# Mutating an antibody Fv against a Penicillium YjgF-like protein

The target was a YjgF-like protein from Penicillium: MSPNFPLRTRGFSSNGPKTLVTSVQTNEAYAPFAHYSQAIKAAGQVWLSGQIPADAEGNLIKGTMAEQTQAIIQNTEAILKASGTGLERVVKVVVYVKDADVMPEFASVYDAAFPHRPARSMVEVSKLPAGVDIQVDFIAVV

The starting Fv, with each chain numbered sequentially: VH: QVQLVQSGAEVKKPGASVKVSCKAFGYDFTDYYIHWVRQAPGQGLEWVGWIYPGDGDTRYAQKFQGRVTMTRDTSISTAYMELSRLRSDDTAVYYCARSTVVQPYLLRSWGQGTMVTVSS VL: DIQMTQSPSSVSASVGDRVTIACQASQYFDGYLNWYQQRPGKAPQLLIYATSLLRSGVPSRFSGSGSGTDFTLTINSLQPEDFATYYCQQFDDGTWTFGGGTKLEIK

In silico complex, binder last:
Amino acid sequence: MSPNFPLRTRGFSSNGPKTLVTSVQTNEAYAPFAHYSQAIKAAGQVWLSGQIPADAEGNLIKGTMAEQTQAIIQNTEAILKASGTGLERVVKVVVYVKDADVMPEFASVYDAAFPHRPARSMVEVSKLPAGVDIQVDFIAVV
Amino acid sequence: QVQLVQSGAEVKKPGASVKVSCKAFGYDFTDYYIHWVRQAPGQGLEWVGWIYPGDGDTRYAQKFQGRVTMTRDTSISTAYMELSRLRSDDTAVYYCARSTVVQPYLLRSWGQGTMVTVSS
Amino acid sequence: DIQMTQSPSSVSASVGDRVTIACQASQYFDGYLNWYQQRPGKAPQLLIYATSLLRSGVPSRFSGSGSGTDFTLTINSLQPEDFATYYCQQFDDGTWTFGGGTKLEIK
Repeated sequence: MSPNFPLRTRGFSSNGPKTLVTSVQTNEAYAPFAHYSQAIKAAGQVWLSGQIPADAEGNLIKGTMAEQTQAIIQNTEAILKASGTGLERVVKVVVYVKDADVMPEFASVYDAAFPHRPARSMVEVSKLPAGVDIQVDFIAVV
Repeated sequence: QVQLVQSGAEVKKPGASVKVSCKAFGYDFTDYYIHWVRQAPGQGLEWVGWIYPGDGDTRYAQKFQGRVTMTRDTSISTAYMELSRLRSDDTAVYYCARSTVVQPYLLRSWGQGTMVTVSS
Repeated sequence: DIQMTQSPSSVSASVGDRVTIACQASQYFDGYLNWYQQRPGKAPQLLIYATSLLRSGVPSRFSGSGSGTDFTLTINSLQPEDFATYYCQQFDDGTWTFGGGTKLEIK
């Protein structure tokens, strides 16, 4: 019987970091209501779930498009803060609206929050989650 | 402030029906779910179902399907739960609770509860 | 249907103690775990949602964690008002399921 077998791998665990993809969670924005995260961090970027005009407790913000836009920006800022970044680091925005005629009022709030002019698309759609009039996607860099 | 006020205690015989009310204050009654949850003496919580007062849509736990009816009267901001063919094991405190359309799975506001006693 | 098993069913502890309450799902579910606190004679109140998020006003001595089928509620440095029954709850495909509860009693 050999008295000494070298255990080359026994002292070396494969128990290092398992992923470059992490989820973001904060109680300063409404919690997910389906199988998704508020945001995902990967590859130096933050990918946010679609933001609707609701407060952190899930109450829909009923009111003007300006008030709804402010609620969306507030949620987005909270999620970005929890991600280690901020509104000034947003690089892509997709705006989904039920009626494109709301865009001037949306812009009256949006433009001040994003003076660096991230890349943006706008799409008019027939239906949005929870029956809202607007949803916005954001991507930022860390 | 959100408040849910329930009807008073009921004593019923087996085979009867009971109808519990839940009156809502401090919010737009038609925009939020109302759930019913019961608790037998000394036991845990059991979900009975929900109603959406805006359109009257309902969903019931399978255990109660065929015996429970949830209704509402939007003119007085009141939800109702009626349980028929009562048995002694229906003795419980019945709570109403509110959730949002965005987070329908979170019961953030609760009524004070209504004791229903079923005894011969 | 997913069953939620809480353990222990009861625990005696003193003010200042650390307590951990476990909740186990019978299978993986496609949602989040929530915790409710029920003080004697009162309705339940939401305590923790989305596994680890504290409801506004809940003291930081409460924490939730877990993944997969195994979840915990931890209370650091118990206070007199924390003696209550705690319920976990999950939501899956329109169905609400509560755990059997854990009664936390003063020693």

All structures and effects on binding were computed rather than measured.

## 1. Heavy Gln103→Asn

The first candidate shortened heavy Gln103, a CDR-H3 residue that rested against target Gly58. Predicted binding deteriorated sharply versus the parent, here the starting design. The complex could not be modelled reliably, so there were no contacts to explain why removing one methylene cost so much in this parent.

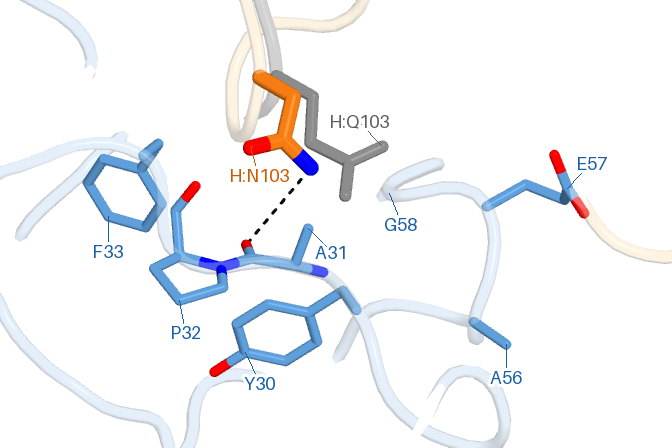
Heavy Gln103→Asn near target Tyr30 to Phe33 and Ala56 to Gly58, with the old side chain in gray, the new one in orange and the target's residues in blue. In every panel, a dashed line is a polar contact in that particular model; the text goes by what most predictions agree on, which may be fewer bonds.

## 2. Heavy Pro104→Leu

Leucine replaced heavy Pro104 in CDR-H3, which only grazed target Phe33. This variant of the parent was predicted to be a much weaker binder, and its placement on the target was uncertain. With so little direct contact, the proline may have mattered mainly because its ring restrained the loop's backbone.

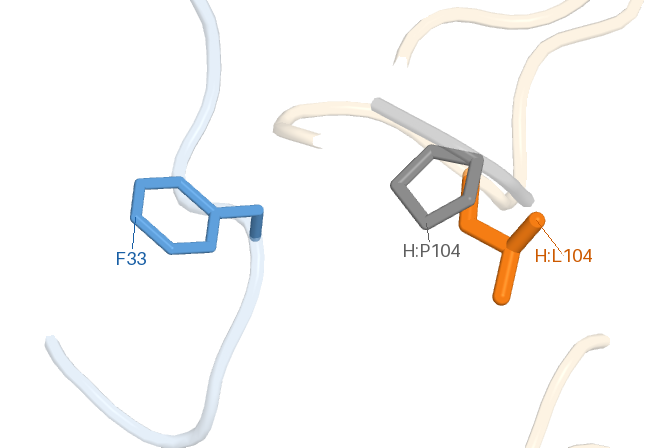
Heavy Pro104→Leu beside target Phe33.

## 3. Heavy Val102→Phe

Heavy Val102 in CDR-H3 nestled among target Tyr30, Phe33, Ile52, Gly58 and Leu60, a largely hydrophobic pocket. The model said that phenylalanine here greatly weakened the interface, and it found no convincing bound arrangement. An aromatic ring matched the pocket's greasy chemistry but was probably too large for the space.

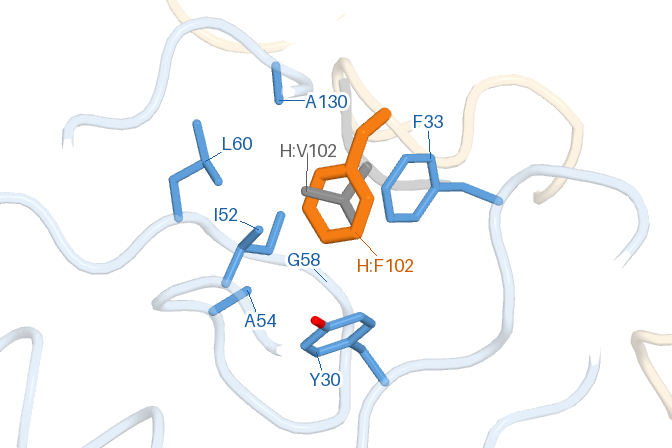
Heavy Val102→Phe among target Tyr30, Phe33, Ile52, Gly58 and Leu60.

## 4. Heavy Val102→Met

The same pocket-filling valine became methionine, which is longer, unbranched and flexible. The candidate was predicted to bind far more loosely than the parent, again without a dependable structure. Flexibility apparently could not make up for extra length, suggesting that the pocket preferred a compact side chain.

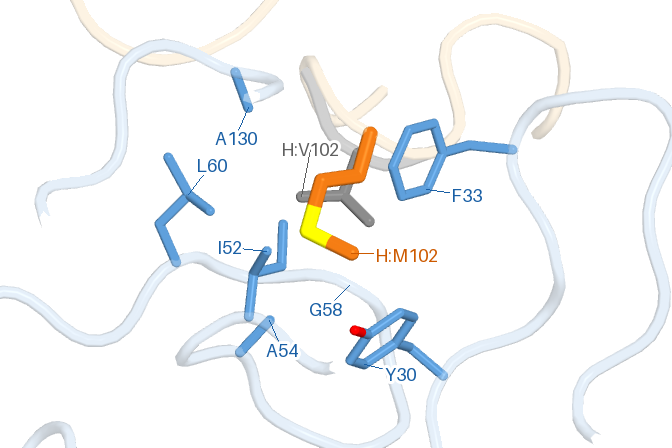
Heavy Val102→Met among target Tyr30, Phe33, Ile52, Gly58 and Leu60.

## 5. Heavy Tyr105→Trp

Heavy Tyr105 in CDR-H3 lay against target Pro32 and Phe33 and hydrogen-bonded to that proline's backbone. The tryptophan variant was expected to show much weaker binding than the parent. Its contacts could not be assigned with confidence, but the larger double ring may have crowded the target or the antibody's own loop.

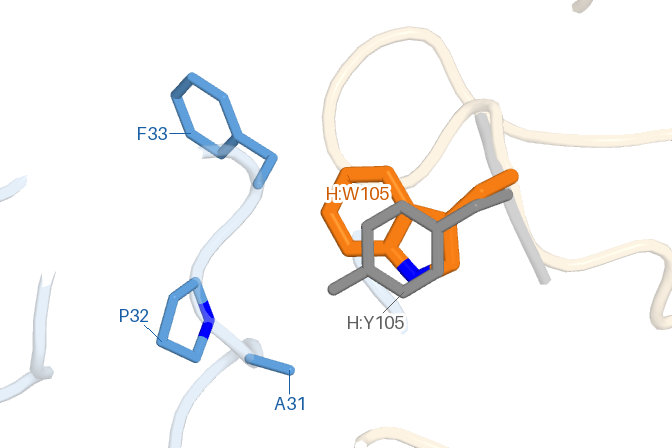
Heavy Tyr105→Trp next to target Ala31, Pro32 and Phe33.

## 6. Heavy Tyr32→Ala

In CDR-H1, heavy Tyr32 made a hydrogen bond to target Asn59, and this mutation cut its side chain back to a methyl group. Predicted binding improved over the parent, and the candidate became the new parent.

The alanine made no lasting contact with the target, but other residues gained some. Heavy Arg98 took up hydrogen bonding to target Asn59, while heavy Thr100 settled against that asparagine and bonded to the backbone of target Glu57. Removing the ring probably let CDR-H3 sit closer to this target loop, which would mean that even a hydrogen-bonded residue can be in the way.

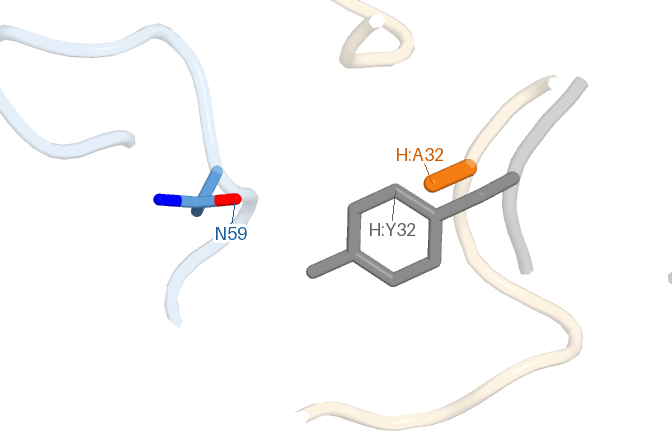
Heavy Tyr32→Ala beside target Asn59.

## 7. Light Tyr49→Lys

Light Tyr49, a framework residue leaning on target Ala31, was changed to lysine. The result was a far weaker predicted binder than the parent, with no well-defined complex. A flexible, charged chain was probably a poor substitute for a flat ring against the alanine's nonpolar methyl group.

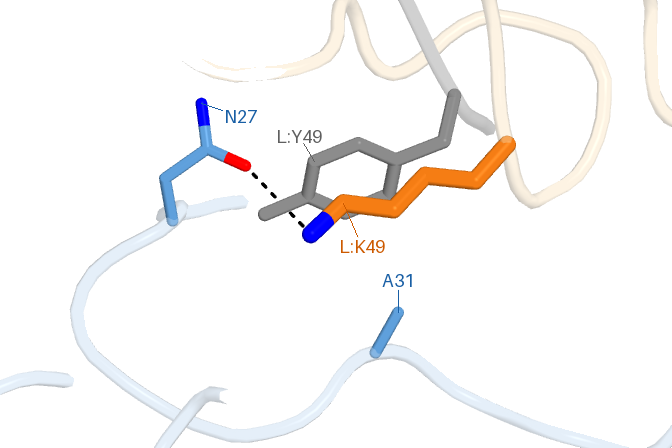
Light Tyr49→Lys near target Asn27 and Ala31.

## 8. Heavy Arg108→Lys

Heavy Arg108 in CDR-H3 lay along target Glu57 and hydrogen-bonded to its backbone. According to the model, switching to lysine severely weakened the interface, and no trustworthy structure emerged. Since the positive charge was kept, arginine's reach or its flat guanidinium group was likely what counted.

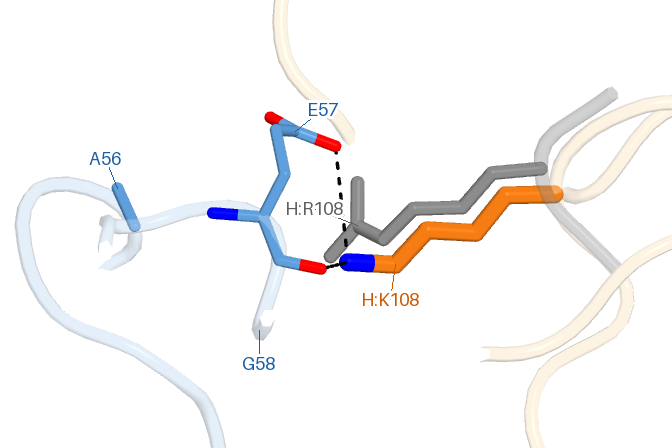
Heavy Arg108→Lys alongside target Ala56, Glu57 and Gly58.

## 9. Light Ser52→Ile

Isoleucine replaced light Ser52 in CDR-L2, which just brushed target Gln25. Computed binding was about on par with the parent, so the serine stayed. The isoleucine made fuller contact with the glutamine, but a hydrophobic group against a polar side chain may have offered little net gain.

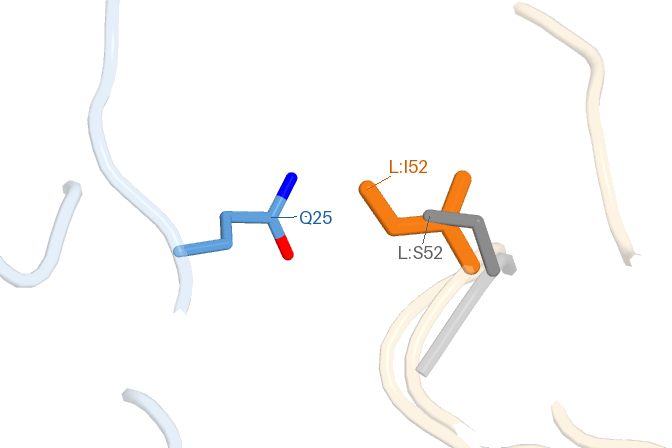
Light Ser52→Ile beside target Gln25.

## 10. Light Gly94→Asp

Light Gly94 in CDR-L3 had no consistent contact with the target. The aspartate variant was expected to bind about as well as the parent and was not carried forward. The new side chain did not engage the target either, so its charge presumably lay outside the interface.

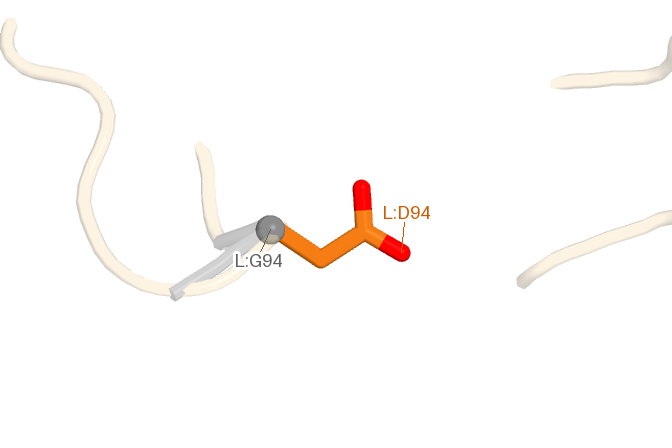
Light Gly94→Asp, with no target residue near enough to show.

## 11. Heavy Thr100→Arg

Heavy Thr100 in CDR-H3 hydrogen-bonded to the backbone of target Glu57 and Gly58 and sat against target Gly58 and Asn59. With arginine in its place, predicted binding fell far below the parent's, and the Fv could not be positioned reliably. A positive charge near a glutamate can look attractive, but this spot probably needed a short polar group that could tuck against the backbone.

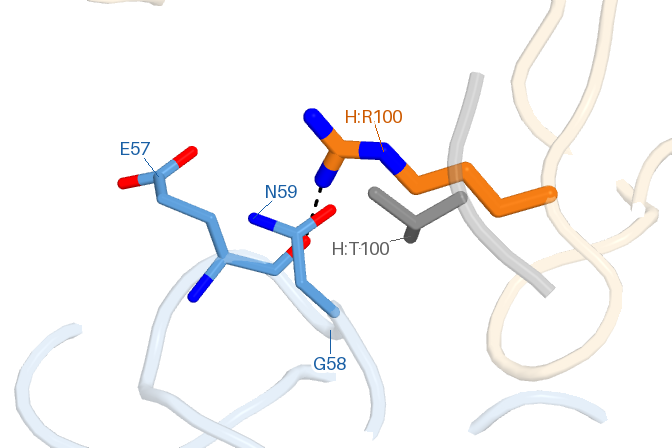
Heavy Thr100→Arg at target Glu57, Gly58 and Asn59.

## 12. Heavy Val102→Ile and heavy Gln103→Pro

Two CDR-H3 neighbours changed together. Heavy Val102, in the hydrophobic pocket, became isoleucine, and heavy Gln103, which touched target Ala31 and Gly58 in this parent, became proline. The double variant was a weaker predicted binder and was dropped.

The isoleucine kept the valine's contacts except for target Leu60. The proline still met target Ala31 but traded Gly58 for Phe33. Either a poorer fit in the pocket or a stiffer backbone could have been responsible, and the two effects could not be separated.

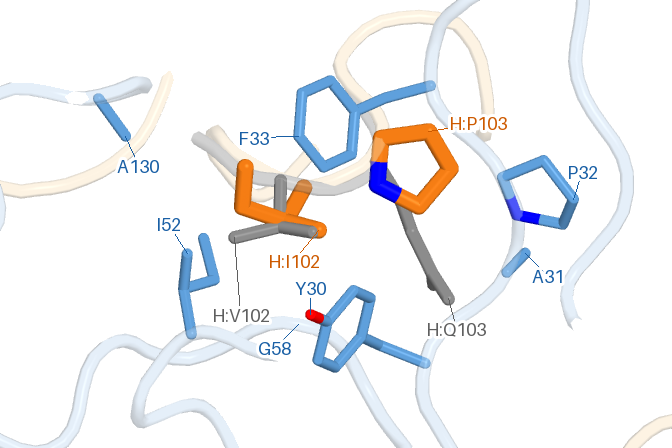
Heavy Val102→Ile and heavy Gln103→Pro with target Tyr30 to Phe33, Ile52, Gly58 and Ala130.

## 13. Heavy Tyr105→Phe

This mutation removed the hydroxyl from heavy Tyr105, which still touched target Pro32 and Phe33 and bonded to the proline's backbone. The model said the interface stayed about as strong, and the parent was retained. Phenylalanine kept only the contact with target Phe33, suggesting that the tyrosine's hydrogen bond had contributed little.

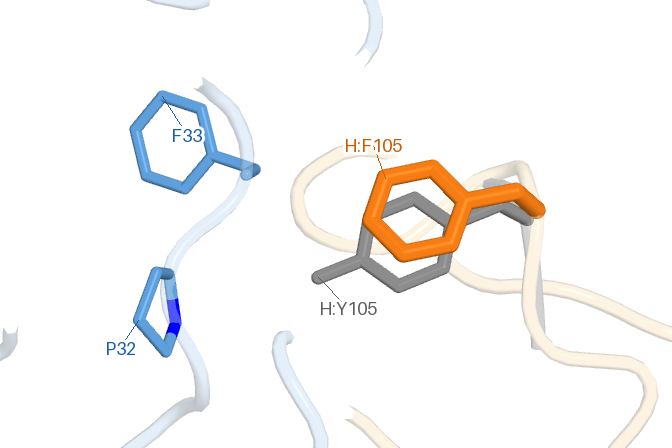
Heavy Tyr105→Phe near target Pro32 and Phe33, with the parent superimposed on the candidate's pose.

## 14. Heavy Gln103→Asn

Heavy Gln103, in contact with target Ala31 and Gly58, was again shortened to asparagine. The candidate was predicted to bind more tightly than the parent and took its place.

The asparagine let go of target Gly58, stayed against Ala31 and gained a hydrogen bond to that alanine's backbone. The same mutation had fared very badly in candidate 1, and the only difference was heavy Tyr32→Ala. That change had plausibly reseated CDR-H3 so that the shorter amide lined up with the target backbone. A mutation's value can depend on the parent that receives it.

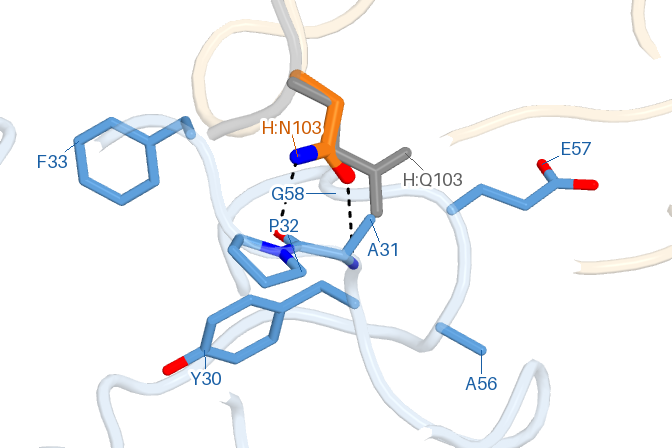
Heavy Gln103→Asn near target Tyr30 to Phe33 and Ala56 to Gly58.

## 15. Heavy Asn103→Gln and light Trp96→Phe

Heavy Asn103, hydrogen-bonded to the backbone of target Ala31, reverted to glutamine. Light Trp96 in CDR-L3, which had no persistent target contact, became phenylalanine. This variant was expected to show weaker binding than the parent, and neither mutation was kept.

The glutamine lost target Ala31 and rested on Gly58, while the phenylalanine formed no stable contact. Candidate 14 made the reversion the likely cause, although an indirect effect of the light-chain mutation could not be excluded.

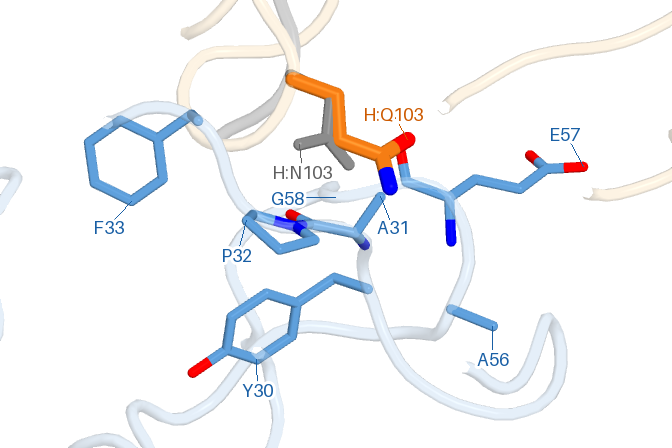
Heavy Asn103→Gln near target Tyr30 to Phe33 and Ala56 to Gly58.

## 16. Heavy Tyr105→Asp and light Thr95→Ile

Aspartate replaced heavy Tyr105, with its contacts to target Pro32 and Phe33, and isoleucine replaced light Thr95, a CDR-L3 residue without a regular target partner. Predicted binding improved over the parent, and both mutations were kept.

Neither new residue held a contact with the target, so the contacts did not explain the gain, and neither mutation could be credited alone. An effect on loop shape was possible. Together with candidates 5 and 13, the result suggested that heavy position 105 could do without a ring but had no room for a larger one.

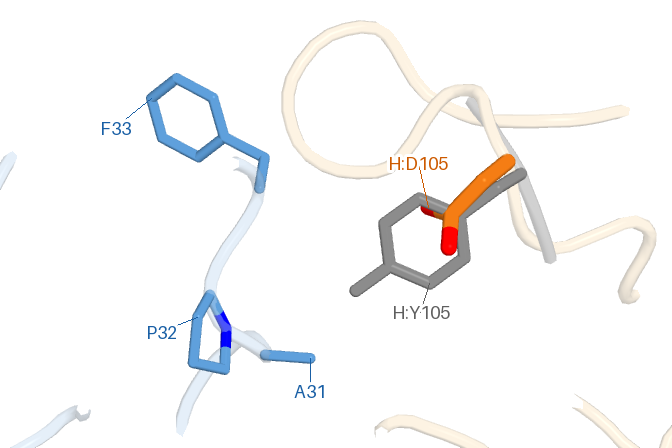
Heavy Tyr105→Asp next to target Ala31, Pro32 and Phe33.

## The best design

Candidate 16 was the best overall, with a confidently modelled interface and far better predicted binding than the starting Fv. It carried heavy Tyr32→Ala, heavy Gln103→Asn, heavy Tyr105→Asp and light Thr95→Ile.

Its sequence was: VH: QVQLVQSGAEVKKPGASVKVSCKAFGYDFTDAYIHWVRQAPGQGLEWVGWIYPGDGDTRYAQKFQGRVTMTRDTSISTAYMELSRLRSDDTAVYYCARSTVVNPDLLRSWGQGTMVTVSS VL: DIQMTQSPSSVSASVGDRVTIACQASQYFDGYLNWYQQRPGKAPQLLIYATSLLRSGVPSRFSGSGSGTDFTLTINSLQPEDFATYYCQQFDDGIWTFGGGTKLEIK

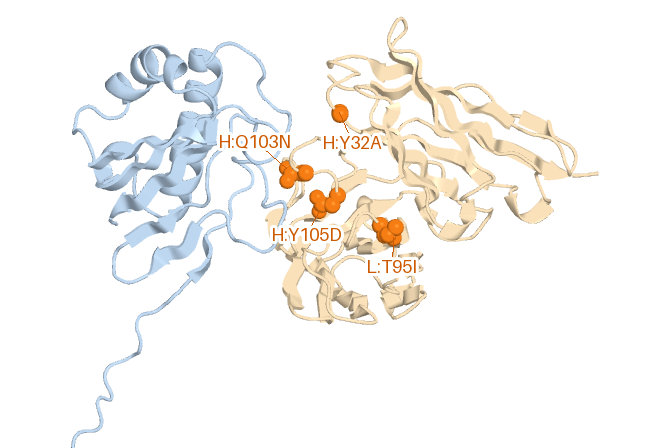
The whole final complex, with the target in pale blue, the Fv in pale orange and the side chains that differ from the start as orange spheres.

## What this target wants from a binder

The predictions favored an interface built around compact CDR-H3 side chains. Heavy Val102 filled the pocket formed by target Tyr30, Phe33, Ile52, Gly58 and Leu60. Short polar residues on either side bonded to the target's backbone: heavy Thr100 to Glu57 and Gly58, and heavy Asn103 to Ala31. That asparagine was favored only with alanine at heavy position 32, which also appeared to let heavy Arg98 reach target Asn59. Proline was preferred at heavy 104, and arginine at heavy 108 against target Glu57.

On the light chain, the model favored aromatic Tyr49 against target Ala31. Other modelled contacts went untested: light Asp30 with target His35, light Tyr32 with target Pro32 and Tyr36, light Leu53 and Leu54 along target Gln25 to Asn27, and a salt bridge from heavy Asp31 to target Lys62.

The predictions argued against long or bulky side chains at heavy 100 and 102, tyrosine at heavy 32, leucine at heavy 104, tryptophan at heavy 105, and lysine at heavy 108 or light 49. None of the mutations that enlarged a contacting side chain improved predicted binding, and every candidate carried forward had made one smaller.